# Side-chain swaps in a minibinder against an EscE/YscE/SsaE family co-chaperone

The target was an EscE/YscE/SsaE family type III secretion system needle protein co-chaperone from Betaproteobacteria.

Target sequence: MKLDQQLLDRITLNDRDALREVAHLLREADRAWNRIERGKQTELNAMHHDDGSLAYCLRWAQQAADELIAATQGAGSQTSR

Starting binder sequence: SDDDDIAEVIDLIFEAIKKLITILRRNRGSPLARRIARRFKRMFKNNPESFRDLFEAAGDDADFFEDFLDSVDEEEEEEE

Structure prediction before any mutation:
């Protein structure tokens, strides 16, 4: 069925607006993180066994959002990056 | 000022991750979404403390994160 293949191709496209909201939220989180004094950033990062949970979560979320956004661009336009 | 900025980071990351999980659930047919979900579950299982601040901020929504993690298909972790 032609619609089944188009629906699969469009699943991430249907969430493109939601992904843009995620990217916006993460950009704002990054700005707020960078306003925190470096000594405090270090303290927050050291509160957990490996890395600070906030910075680690931010990087994971950014990476996940970037991968999903790239997939929507590949499905709907060029991906020459 | 730092206290306000820390609270803002927590709120924004929590909202972003909650939206990401919603998107991953909607796209279970996508190999990419499944891979990202497995990576999240692996990271959480290996480093639960990394998400502790977010789960504390989640409060009522902690079950949302746990339900998502339980729904992730572990049998396909070796997908290459």
């Amino acid at each position: 069925m032609k619609l089944d293949q188009q629906l699969l191709d469009r699943i991430t496209l249907n969430d493109r607006d939601a992904l843009r909201e995620v990217a916006h939220l993460l950009r704002e989180a990054d700005r707020a993180w960078n306003r925190i004094e470096r000594g405090k950033q270090t303290e927050l990062n050291a509160m957990h066994h490996d890395d600070g949970s906030l910075a680690y979560c931010l990087r994971w979320a950014q990476q996940a959002a970037d991968e999903l956004i790239a997939a929507t661009q590949g499905a709907g336009s060029q991906t020459s990056r | 000022s730092d206290d306000d900025d820390i609270a803002e980071v927590i709120d924004l990351i929590f909202e972003a991750i909650k939206k990401l999980i919603t998107i991953l659930r909607r796209n279970r047919g996508s190999p990419l979404a499944r891979r990202i979900a497995r990576r999240f579950k692996r990271m959480f299982k290996n480093n639960p403390e990394s998400f502790r601040d977010l789960f504390e901020a989640a409060g009522d929504d902690a079950d949302f994160f746990e339900d998502f993690l339980d729904s992730v298909d572990e049998e396909e972790e070796e997908e290459e």

All structures were predicted, and every binding outcome was computed from them rather than measured.

1. The first candidate, L12I/F40V, gave a predicted loss against the starting binder, which remained the parent sequence. In binder helix 1, Ile12 kept leucine's contacts with the target's Glu28 and Ala29 and added Leu25. In helix 2, Val40 still met target Trp60, but with less surface to offer than a phenylalanine ring. Binder Leu20 also lost target Val22, Ala61 and Ala65, suggesting that the two β-branched replacements disturbed packing beyond their own sites.

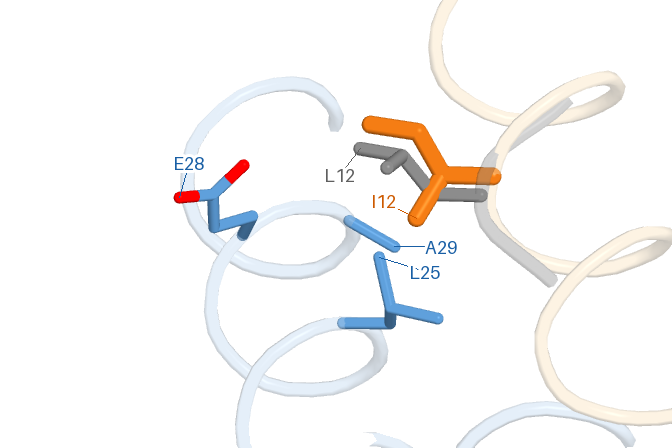
The L12I swap beside target Leu25, Glu28 and Ala29, with the old side chain in gray, the new one in orange and target residues in blue. These views use one predicted model apiece and draw its polar contacts as dashes; the text follows the consensus of the predictions, so the two can differ.

2. With I36Y/E49Q, the modelled interaction was about the same, and neither swap was kept. Ile36 in binder helix 2 had rested against target Ala64 and Leu68. Tyrosine gave up Leu68 but reached Trp60 and Gln63 and hydrogen-bonded to Glu67, which lost its salt bridge to binder Arg39. These changes may have cancelled out. In helix 3, Gln49 lost only a marginal contact with target His48.

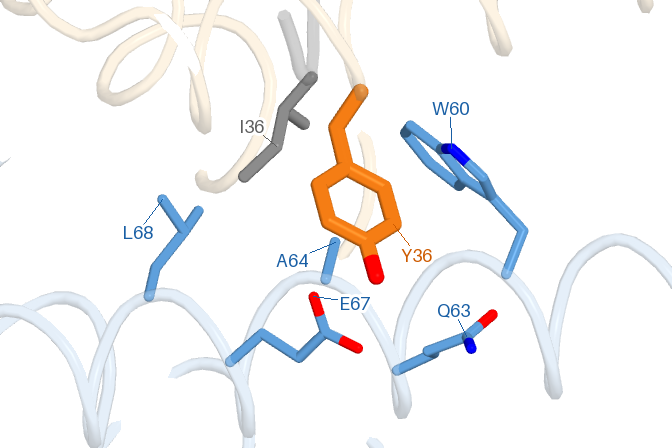
The I36Y swap with target Trp60, Gln63, Ala64, Glu67 and Leu68.

3. R25L/R52E left predicted binding essentially unchanged, so the parent sequence stood. Neither binder position 25 in helix 1 nor position 52 in helix 3 held a steady target contact before or after. That probably explains why removing one charge and reversing another mattered so little.

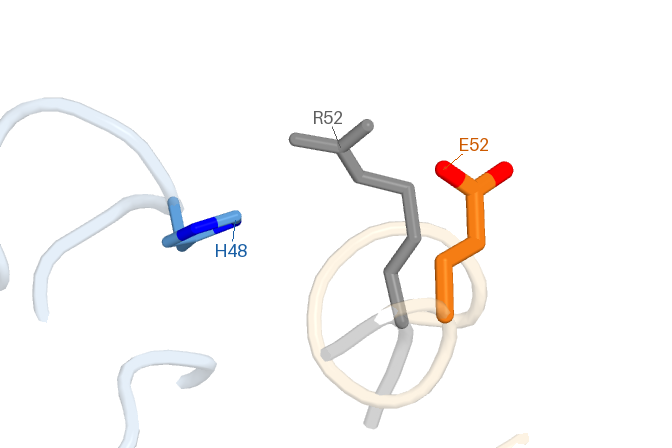
The R52E swap, shown with target His48.

4. L24E/F40P brought a large predicted loss and was discarded. Leu24 in binder helix 1 had lain against target Leu68, whereas the charged glutamate found no steady partner. Pro40 still touched target Trp60, but proline lacks the backbone amide hydrogen that a helix relies on and may have distorted helix 2. Binder Leu20 again lost target Ala61 and Ala65. Either swap could have done the damage.

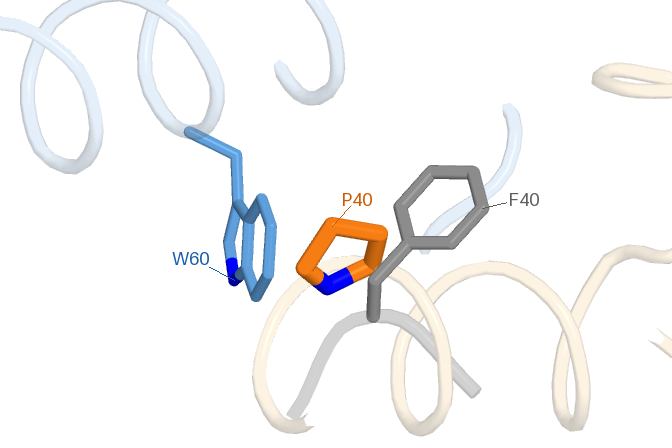
The F40P swap beside target Trp60.

5. Candidate I10A/N27H was predicted to bind about as well as the parent sequence and was not adopted. In binder helix 1, the small Ala10 only grazed target Leu54, which isoleucine had covered more fully. Near the end of that helix, His27 preserved asparagine's hydrogen bond to target Asp15 and exchanged Ile11 for Leu7 and Arg10. The interface seemed to accommodate this rearrangement without benefiting from it.

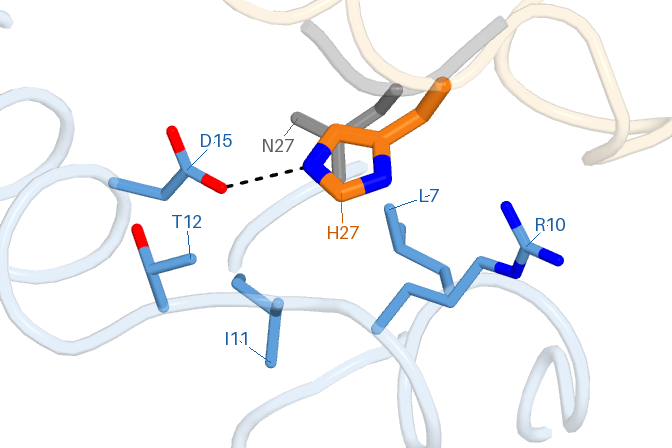
The N27H swap with target Leu7, Arg10, Ile11, Thr12 and Asp15.

6. No clear predicted change followed D5S/A16V, and the pair was set aside. In binder helix 1, Ser5 stayed against target Ile36 but lost aspartate's salt bridge to Arg35. Val16 met the same target residues as alanine had, Leu25 and Leu26. The salt bridge thus looked dispensable in this combination, perhaps because binder Glu8 also paired with target Arg35.

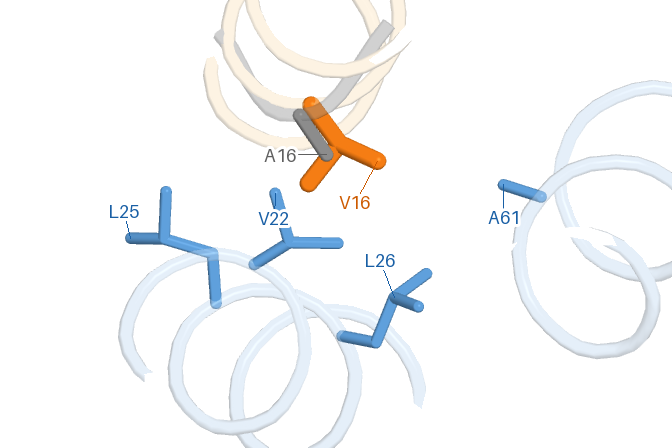
The A16V swap among target Val22, Leu25, Leu26 and Ala61.

7. L32V/S50T made the modelled interaction neither clearly stronger nor weaker, leaving the parent sequence in place. Shortening Leu32 in binder helix 2 preserved contact with target Glu67 but gave up Leu68. In helix 3, Thr50 hydrogen-bonded to target His48, which serine had only brushed. A better fit at one site may have offset a poorer fit at the other.

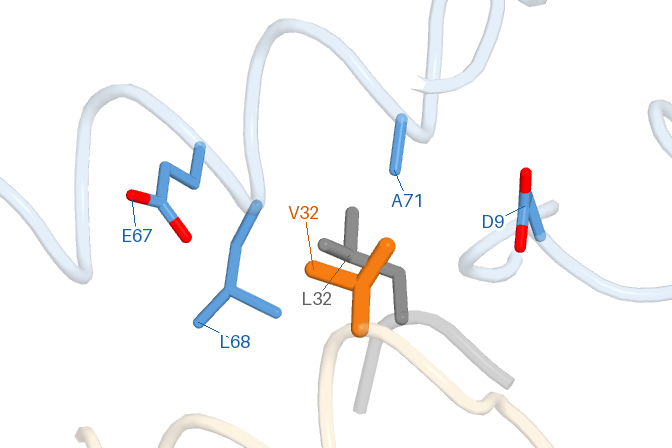
The L32V swap with target Asp9, Glu67, Leu68 and Ala71.

8. I10V/L54H produced a predicted gain and became the parent sequence. Binder Val10 retained the contact with target Leu54. In helix 3, the binder's own Leu54 had touched target Cys57; histidine instead lay against target His48 and Leu54 and hydrogen-bonded to the backbone of Gly52. Binder Leu20 and Ile36 also reached target Trp60. A ring able both to pack and to hydrogen-bond plausibly suited this partly polar loop region, although the two swaps were not tested separately.

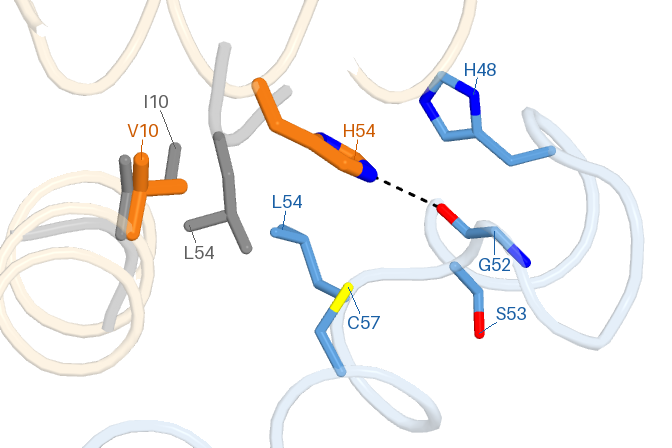
The L54H and I10V swaps with target His48, Gly52, Ser53, Leu54 and Cys57.

9. The modelled interaction got weaker with A16L/R39K, which was dropped. Binder Leu16 added target Val22 and Ala61 to alanine's contacts with Leu25 and Leu26. In helix 2, Lys39 leaned on target Trp60 and hydrogen-bonded to Gln63, both of which arginine had only skimmed in the parent sequence. These added contacts did not explain the loss. Leucine may have crowded a site that accepted alanine and valine, but the lysine could also have been responsible.

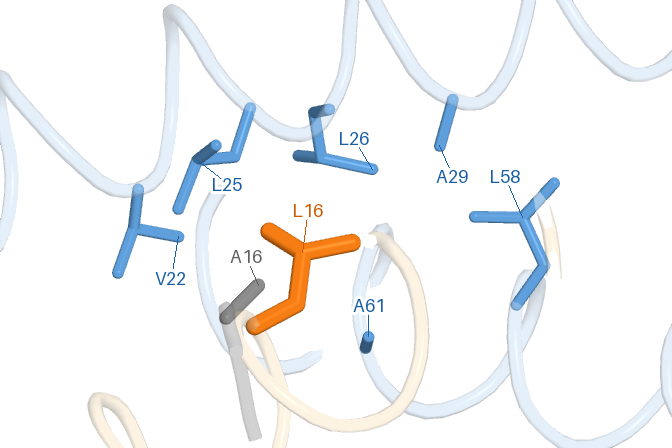
The A16L swap among target Val22, Leu25, Leu26, Ala29, Leu58 and Ala61.

10. N47F/S50G was rejected after a predicted loss. Asn47, in the loop before binder helix 3, had hydrogen-bonded to target Asp51, while Ser50 had done so to target His48. Phenylalanine settled against target Cys57 instead, and glycine made no steady contact. Binder Asn46 also lost its bond to target Asp51, and binder His54 parted from target His48. The new hydrophobic contact apparently could not replace this polar network.

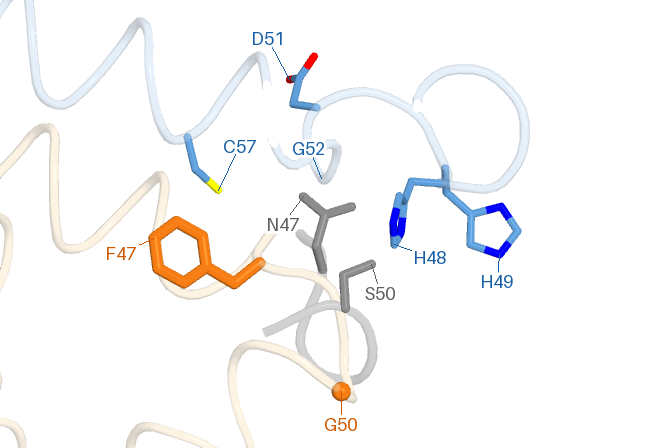
The N47F and S50G swaps with target His48, His49, Asp51, Gly52 and Cys57.

11. With N27L/G29S, the modelled interaction got stronger, and both swaps joined I10V/L54H in the parent sequence. Binder Leu27 gave up asparagine's hydrogen bond to target Asp15, kept Ile11 and added Leu7 and Arg10, a largely aliphatic setting likely to suit leucine. In the following loop, Ser29 hydrogen-bonded to target Gln6, where glycine had made no steady contact. Binder Ser30 also engaged target Asp4 and Gln6, and binder Leu24 reached target Trp60. Together the swaps appeared to secure the target's N-terminal segment, though their separate shares were unknown.

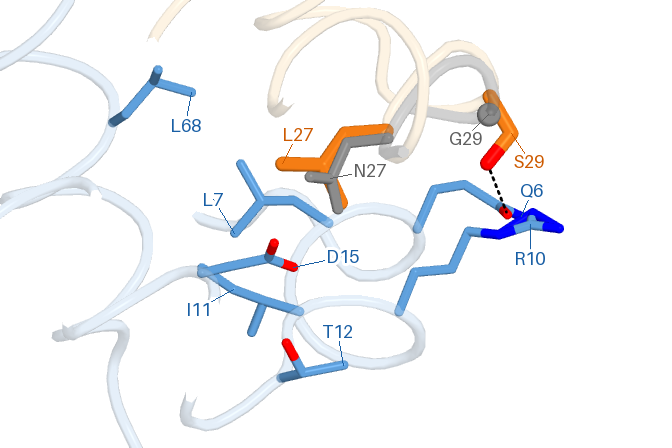
The N27L and G29S swaps with target residues including Gln6, Leu7, Arg10, Ile11 and Asp15.

12. Candidate I6Y/F14L showed a predicted loss and went no further. Ile6, early in binder helix 1, had nestled among target Ile36, Lys40 and Leu44. Tyrosine kept only Leu44 of these and reached target Leu54, suggesting that its bulky ring fitted the original niche poorly. In the same helix, Leu14 lost phenylalanine's faint contacts with target Leu54 and Cys57. A new salt bridge from binder Asp3 to target Lys40 was not enough to compensate.

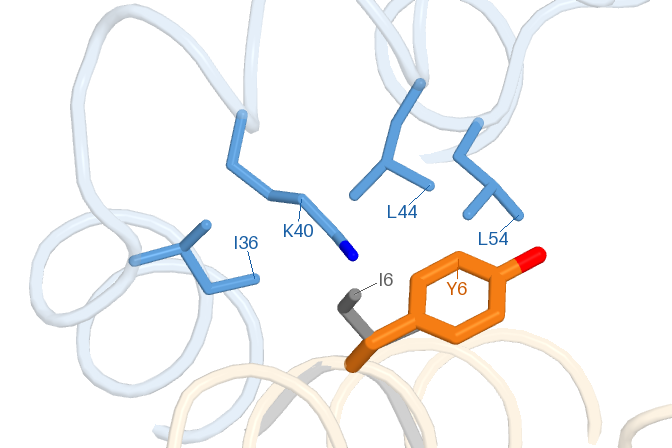
The I6Y swap with target Ile36, Lys40, Leu44 and Leu54.

13. E15F/H54L weakened the modelled interaction, so the parent sequence stayed. In binder helix 1, Phe15 kept contact with target Leu25 and removed a negative charge near Glu21, which would ordinarily be harmless or helpful. Restoring leucine at binder position 54, however, erased the contacts with target His48 and Leu54 and the hydrogen bond to Gly52. This supported the case for histidine from candidate 8, although a cost from Phe15 could not be excluded.

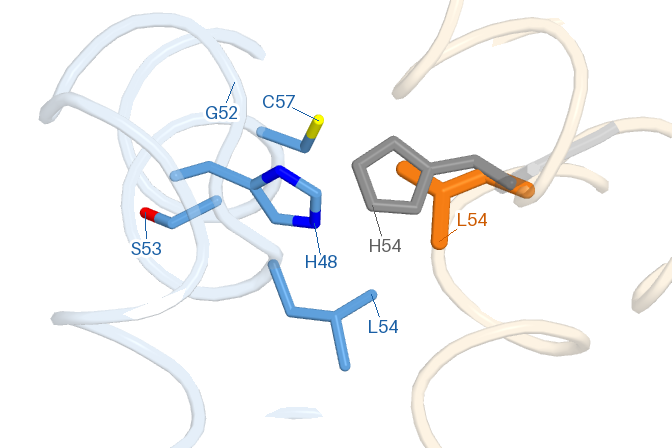
The H54L swap with target His48, Gly52, Ser53, Leu54 and Cys57.

14. A large predicted loss came with L32K/S50Y, and neither swap was retained. Binder Leu32 had sat against target Glu67 and Leu68, with a backbone hydrogen bond to Asp4. Lysine scarcely reached Glu67 despite their opposite charges. Binder Tyr50 lost serine's contacts with target His48 and Gly52, while binder Ser30 let go of target Asp4 and Gln6. Since valine and threonine had been tolerated at these positions, charge at 32, bulk at 50, or both were plausible causes.

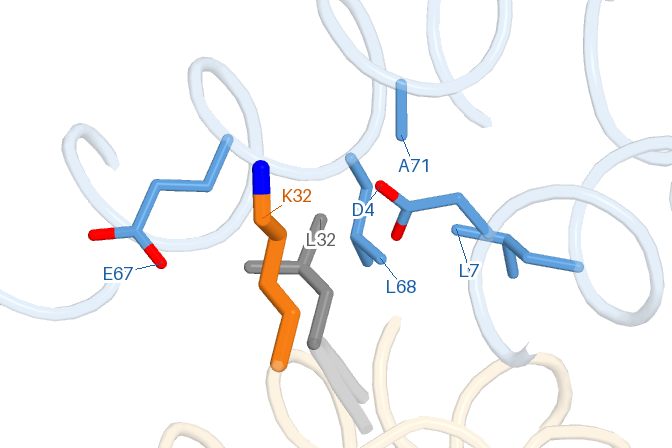
The L32K swap with target Asp4, Leu7, Glu67, Leu68 and Ala71.

15. L20Q/R26F made the modelled interaction much weaker and was discarded. Leu20 in binder helix 1 had occupied a hydrophobic site formed by target Val22, Trp60, Ala61 and Ala64. Glutamine shifted away from Trp60 and Ala61 toward Leu68 and hydrogen-bonded to the backbone of Ala65, probably poor repayment for burying a polar amide. Farther along the helix, Phe26 lost arginine's salt bridge to target Asp15 and made only glancing contact with Leu7, so both swaps may have contributed.

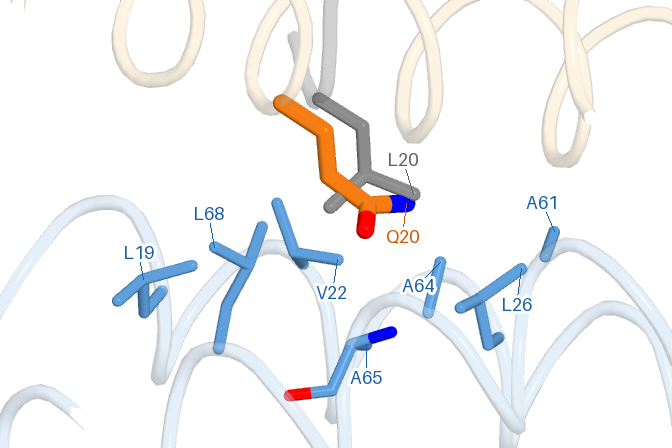
The L20Q swap among target Leu19, Val22, Leu26, Ala61, Ala64, Ala65 and Leu68.

16. For D2L/M43I the result was a predicted loss, and the parent sequence was kept. At the start of binder helix 1, Asp2 had touched target Ile36 and hydrogen-bonded to the backbone of Glu37. Leucine met Lys40 instead, and binder Asp5 lost its salt bridge to target Arg35. In helix 2, Ile43 kept target Asp51 and Trp60 but lost Tyr56 and Cys57, perhaps because it lacked methionine's flexible reach.

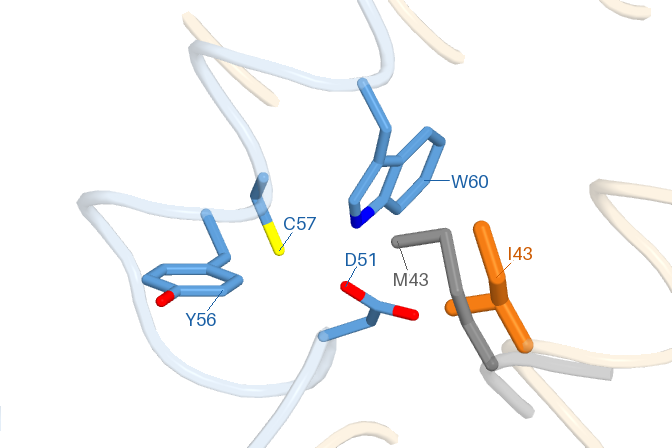
The M43I swap with target Asp51, Tyr56, Cys57 and Trp60.

17. I23A/M43D gave a weaker modelled interaction and was not carried forward. Ile23 in binder helix 1 had covered target Ala18 and Leu19, whereas alanine hardly reached Leu19. Binder Asp43 hydrogen-bonded to target Tyr56 but abandoned Cys57 and Trp60 and placed its negative charge near Asp51. Reduced hydrophobic packing at both sites, together with charge repulsion, offered a likely explanation.

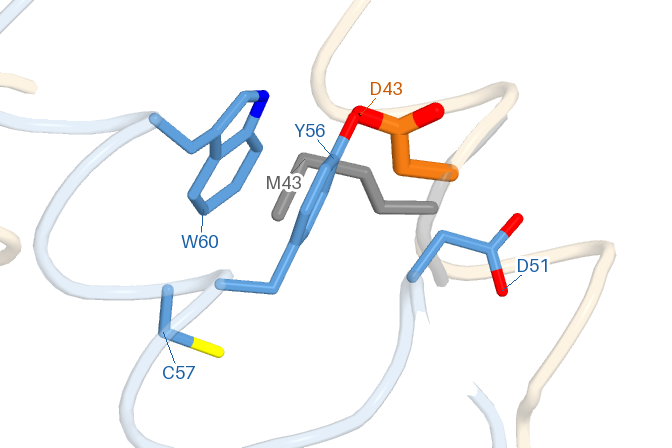
The M43D swap beside target Asp51, Tyr56, Cys57 and Trp60.

18. L12I/M43D led to a large predicted loss and was dropped. Binder Asp43 again sat near target Asp51 without methionine's contacts to Cys57 and Trp60, while binder Ile12 again added target Leu25. Elsewhere, binder Leu20 lost target Ala64, and binder Leu24 lost target Trp60. Both swaps had appeared in earlier predicted losses, casting suspicion on each, but neither was tested alone and the contacts did not explain why this loss was larger.

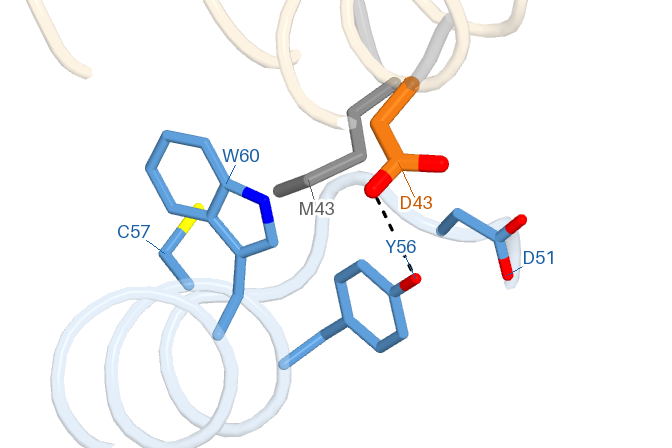
The M43D swap in this candidate, with target Asp51, Tyr56, Cys57 and Trp60.

The best design overall was candidate 11, which carried I10V/N27L/G29S/L54H and showed a large predicted gain over the starting binder, with a confidently modelled interface.

Final binder sequence: SDDDDIAEVVDLIFEAIKKLITILRRLRSSPLARRIARRFKRMFKNNPESFRDHFEAAGDDADFFEDFLDSVDEEEEEEE

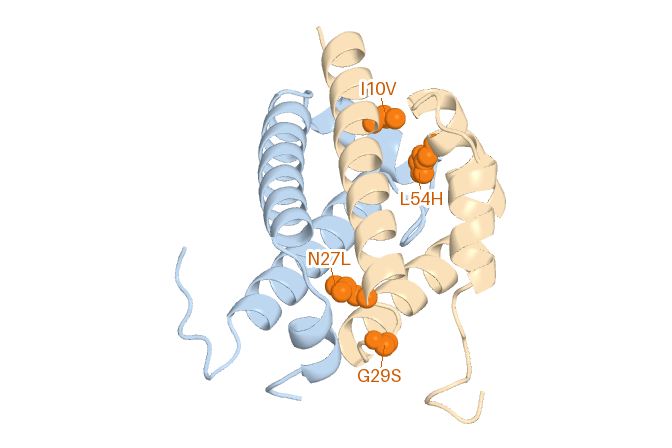
The whole final complex, with the target in pale blue, the binder in pale orange and the side chains that differ from the start as orange spheres.

Against this target, the predictions favored preserving a hydrophobic core, although paired swaps left each position's preference an inference. Binder helix 1 supplied aliphatic side chains at Ile6, Val9, Leu12, Ile13, Ile17, Leu20, Ile23 and Leu24, with a small residue at 16. From helix 2, Ile36, Phe40 and the flexible Met43 gathered around target Trp60, while Leu32 covered target Leu68. Binder Asp2 and Arg26 added polar links to target Glu37 and Asp15, respectively.

The predicted gains came with new contacts at the edges of that core. Near the target's N-terminus, the models favored a hydrophobic Leu27 and a hydrogen-bonding Ser29 on the binder. Along the target loop from His48 to Gly52, they favored polar binder residues: Asn47, a small hydroxyl side chain at 50, and His54. They argued against charge or polarity at binder positions 20, 24, 32 and 43, extra bulk at 6, 16, 47 and 50, isoleucine at 12 or 43, alanine at 23, and valine or proline at 40.